User: What surface does this antibody Fv cover on its target, a DUF2653 domain-containing protein from Bacillales?

Target: MEKLKLSEQDIVNALCLYIADKKQINPSDIGIELMWDEEYGFSASAAENGRSQILIQANMIEAIRFWLQHELNRDPFAASLELELDDDEGIIAFATYHR

Starting Fv: VH: QITLKESGPTLVKPTQTLTLTCTVSGFSLENYVINWIRQPPGKALEWLGVILIWGLKGYNAAFMSRLTITKDNSKNQVVLTMNNMDPVDTATYYCARNLYNYDGAILGYWGQGTLVTVSS VL: DIQMTQSPSSLSASVGDRVTITCKASQDINKYLAWYQQKPGKAPKLLIYDASTRHTGVPDRFSGSGYGTDFTFTISSLQPEDIATYFCQQAYSYPITFGQGTKLEIK

Model: It covers a helical patch around target Y18, K22, E62 and R65, extending over loop residue F77 to a strand bearing S80 and E82. All structures and binding effects here are computed predictions, not measurements. HC and LC mark the binder's heavy and light chains, and numbering is sequential along each chain.

User: Will the target be bound less tightly after HC L52R?

Model: Yes, far less tightly, by prediction. HC L52 rests against target E62 and F77. Arginine may be too long and polar there, but this candidate has no reliable pose to confirm that.

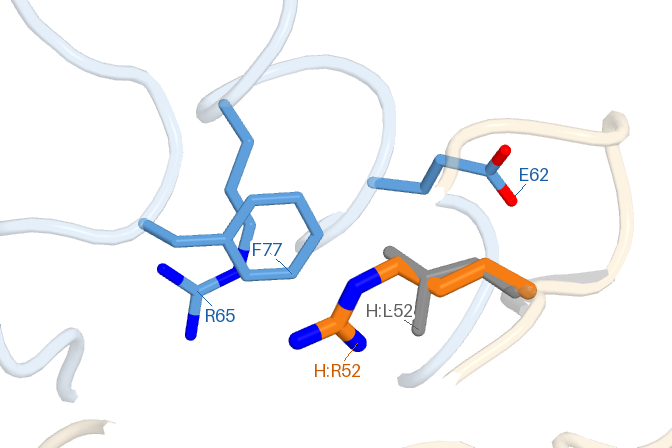
HC L52R overlaid on the earlier pose, with the old side chain gray, the new one orange and target E62, R65 and F77 blue. Dashes in these pictures mark polar contacts in a single prediction; the text counts only contacts that most of the models share.

User: With HC W54V and L56T instead, would the binder hold on more firmly?

Model: No, its predicted hold is much weaker. HC W54 lies against target Y18, K22 and E62, and HC L56 against target E62, R65 and F77. Smaller side chains probably cover less of this surface, though their placement is uncertain.

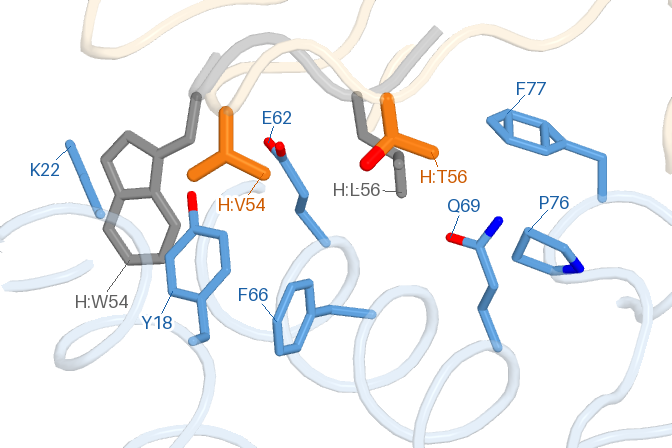
HC W54V and L56T near target Y18, K22, E62 and F77.

User: Are HC W54F and G104R worth it?

Model: Probably, yes. A large gain is predicted, making this the best design so far. HC F54 keeps tryptophan's partners and adds target L55 and N59. Where glycine had no steady contact, HC R104 forms a salt bridge with target E82 and hydrogen bonds to target S80 and the L81 backbone. That anchor plausibly helps, but this candidate cannot separate the two mutations.

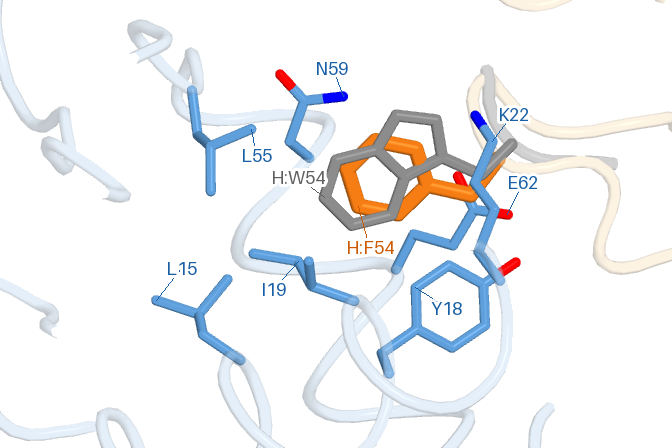
HC W54F among target Y18, K22, L55, N59 and E62.

User: How do HC I53P, K57Q and Y100A change binding?

Model: They erode predicted binding. HC I53 contacts target I56 and A58 and hydrogen-bonds to target E62 through its backbone. Proline has no backbone NH and only grazes the surface, which may explain the decline. The other two positions had little contact to lose.

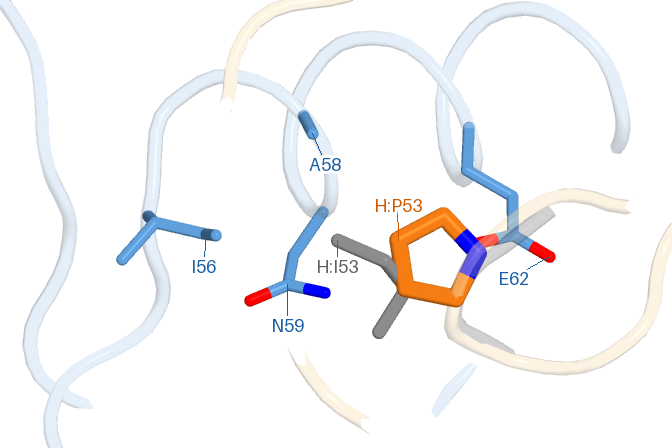
HC I53P beside target I56, A58, N59 and E62.

User: Will HC F54Y, G58D and R104K let the binder engage more strongly?

Model: No, less strongly, as modelled. HC K104 keeps arginine's bonds, but HC Y54 loses packing against target L55, N59 and E62. HC D58 meets target F77 while HC V50 loses it. Either shift could contribute.

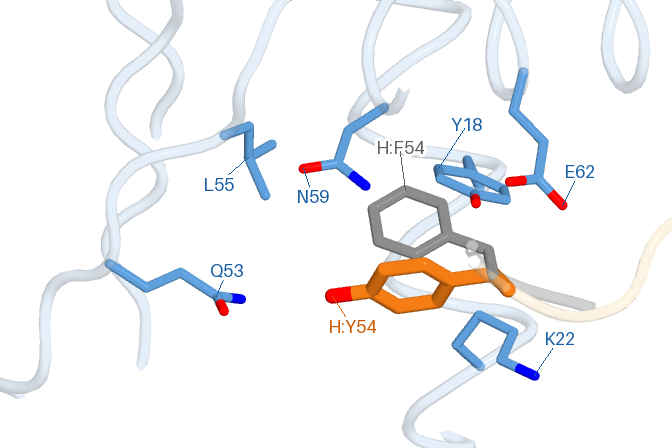
HC F54Y among target Y18, K22, L55 and E62.

User: Does LC Y32D tend to improve or spoil binding?

Model: It is predicted to spoil it badly. LC Y32 touches and hydrogen-bonds to target E82, while aspartate makes no lasting contact. HC R104 also loses its bonds to target S80, L81 and E82, suggesting that a nearby negative charge disrupts this whole network.

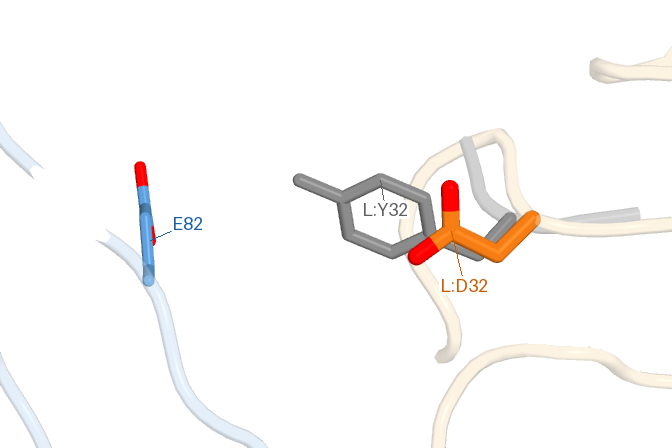
LC Y32D beside target E82.

User: Will binding be less tight after HC G58E?

Model: Yes, a steep drop is predicted. HC G58 only brushes target F77, and the candidate cannot be placed reliably, so contacts leave this unexplained. Glycine's smallness or flexibility may matter.

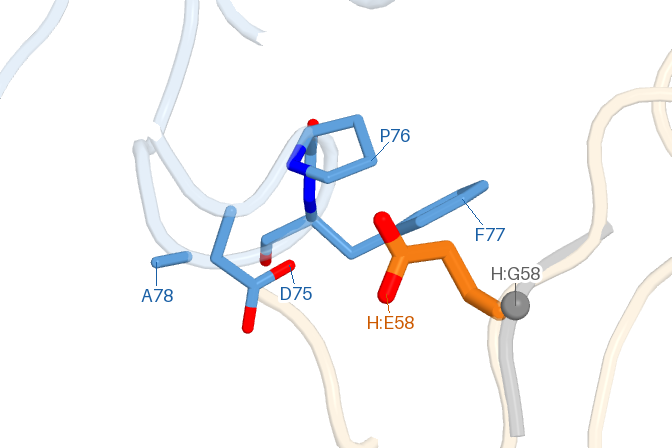
HC G58E overlaid on the earlier pose near target D75, P76 and F77.

User: Would HC L52N with LC Y94F give a firmer hold?

Model: No, a far weaker one is expected. HC N52 trades packing against target E62 for a hydrogen bond, while HC I53 loses its own bond to that glutamate. LC F94 keeps target F77 but loses R65. The cost could come from either chain.

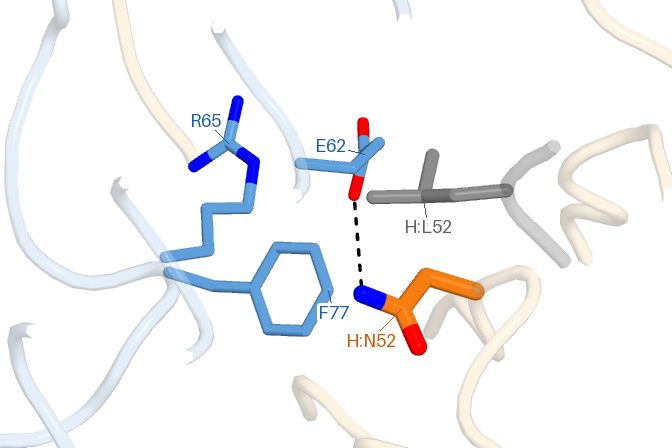
HC L52N beside target E62, R65 and F77.

User: Is it worth making HC G55I and D103L?

Model: Probably not; binding is predicted to fall. HC I55 retains the backbone bond to target E62. HC L103 still touches target I61 but cannot make aspartate's hydrogen bond to target Q57. That loss, or strain from replacing a loop glycine, may be responsible.

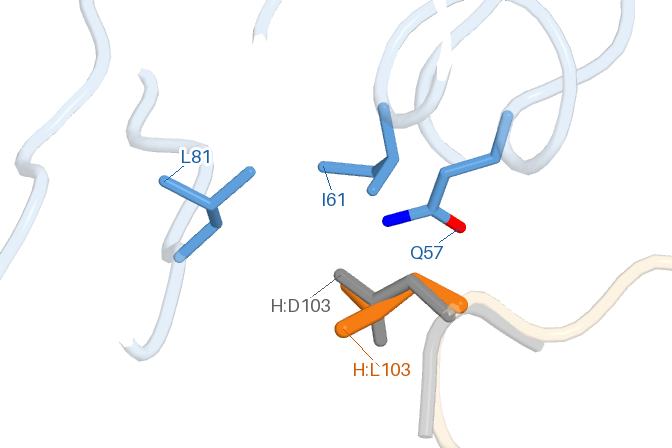
HC D103L near target Q57, I61 and L81.

User: Briefly, what do HC F54W, HC Y102T and LC I96A do?

Model: They boost predicted binding, giving the best design so far. The restored tryptophan loses a backbone bond to target Y18, but its larger ring reaches target I19. HC T102 settles against target Q57, whereas tyrosine only skimmed target A58. LC position 96 has no steady contact either way. No single mutation can take the credit.

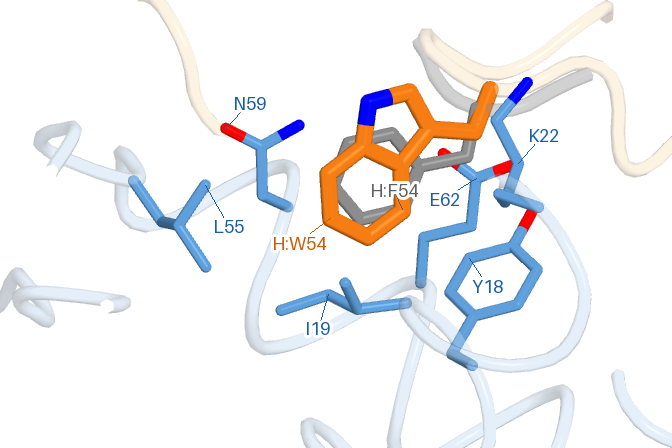
HC F54W among target Y18, I19, K22, L55 and E62.

User: Will HC L56N and K57P strengthen engagement?

Model: No, computed binding is much weaker. HC N56 adds a hydrogen bond to target E62 but gives up leucine's packing against target R65 and F77. HC V50 also loses target F77, and HC G55 its bond to target E62. Lost nonpolar cover or a loop distorted by proline could be the cause.

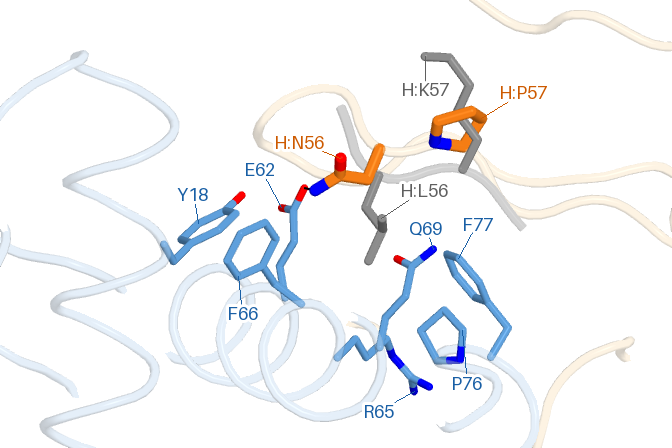
HC L56N and K57P near target E62, R65 and F77.

User: Do HC V50W, HC N101Y and LC Y94K improve or spoil binding?

Model: They spoil it severely in the predictions. HC W50 still meets target F77, but HC Y101 loses the backbone bond to target A58. LC K94 loses tyrosine's contact with target R65, perhaps through charge repulsion. Their separate costs are unknown.

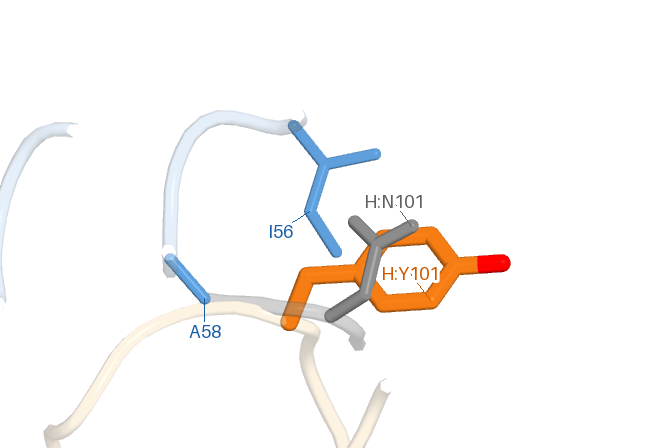
HC N101Y beside target I56 and A58.

User: Will the target be held less tightly after HC V33I?

Model: No, more tightly, by prediction, and this becomes the best design so far. Valine and isoleucine both just graze target A58, so contacts do not explain the gain. The extra carbon might support the neighbouring binder loops.

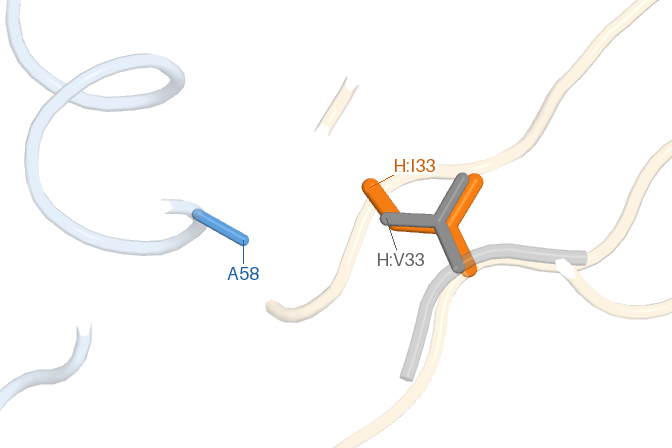
HC V33I near target A58.

User: Would the binder grip more firmly with HC I53P and W54F?

Model: No, the modelled grip is far weaker. Proline again removes a backbone bond to target E62, along with close packing. HC F54 gains backbone bonds but loses packing against target I19, K22 and N59. Since phenylalanine appears in an earlier improvement, proline is the likelier cause, though it is not isolated.

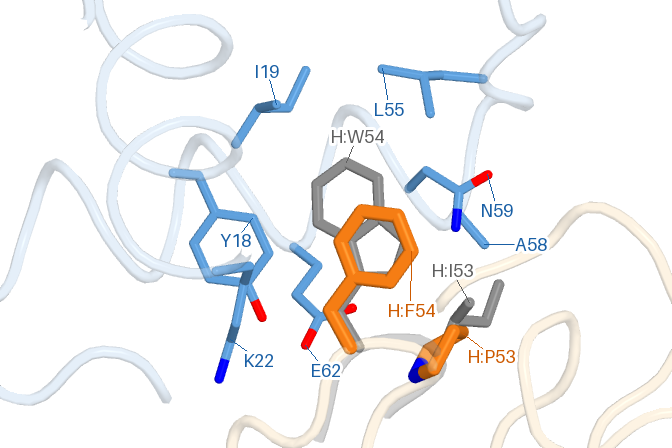
HC I53P and W54F among target Y18, I19, K22, A58 and E62.

User: What about HC R104N? Worth it?

Model: Probably not; weaker binding is expected. Asparagine loses the bonds to target S80, L81 and E82, and LC Y92 loses one to target H98. This single mutation suggests that reach and positive charge matter here.

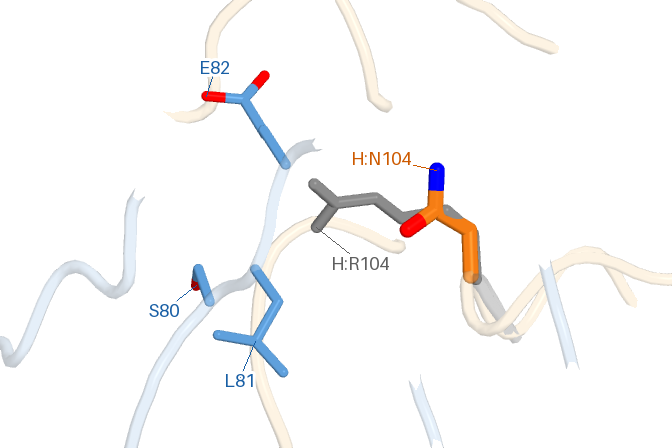
HC R104N beside target S80, L81 and E82.

User: How do HC D103Q and LC Y32Q affect binding?

Model: They are predicted to erode it sharply. HC Q103 exchanges a salt bridge with target R65 for a hydrogen bond to the target L81 backbone, and LC Q32 loses tyrosine's bond to target E82. Both losses may count.

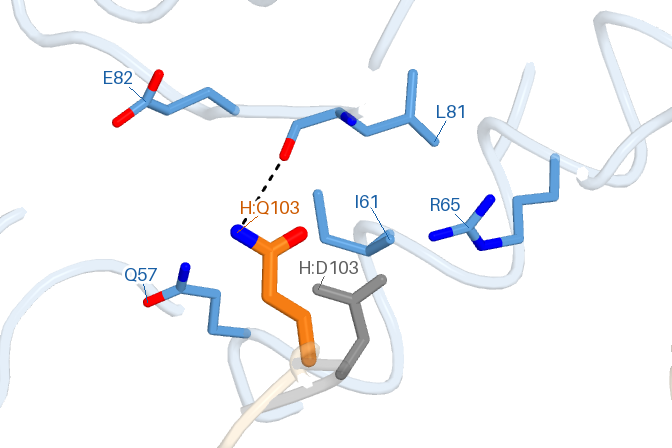
HC D103Q near target I61, R65 and L81.

User: Which design ranks best overall?

Model: The one carrying HC V33I, Y102T and G104R plus LC I96A, with HC W54 as at the start. It is predicted to bind far better than the starting Fv, with a confidently modelled interface.

Its sequence: VH: QITLKESGPTLVKPTQTLTLTCTVSGFSLENYIINWIRQPPGKALEWLGVILIWGLKGYNAAFMSRLTITKDNSKNQVVLTMNNMDPVDTATYYCARNLYNTDRAILGYWGQGTLVTVSS VL: DIQMTQSPSSLSASVGDRVTITCKASQDINKYLAWYQQKPGKAPKLLIYDASTRHTGVPDRFSGSGYGTDFTFTISSLQPEDIATYFCQQAYSYPATFGQGTKLEIK

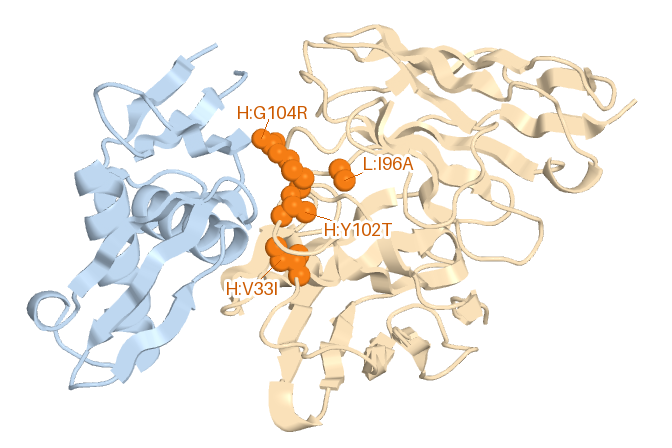
The final complex, with the target pale blue, the binder pale orange and side chains that differ from the start as orange spheres.

User: What does this target want from a binder?

Model: The predictions favor backbone hydrogen bonds from HC positions 53 to 56 around target E62, with tryptophan or phenylalanine at HC 54 against target Y18 and L55. Target F77 suits nonpolar cover from HC V50, L52 and L56, alongside LC Y94. Charged partners complete the interface: HC D103 faces target R65, while the long, positive HC R104 joins LC Y32 at target E82. Isoleucine is preferred to valine at HC 33.

The clearest things to avoid are arginine at HC 52, glutamate at HC 58, aspartate at LC 32 and a short neutral residue at HC 104. Candidates with several mutations also argue, less directly, against proline in this HC loop and small or polar replacements for HC W54 and L56.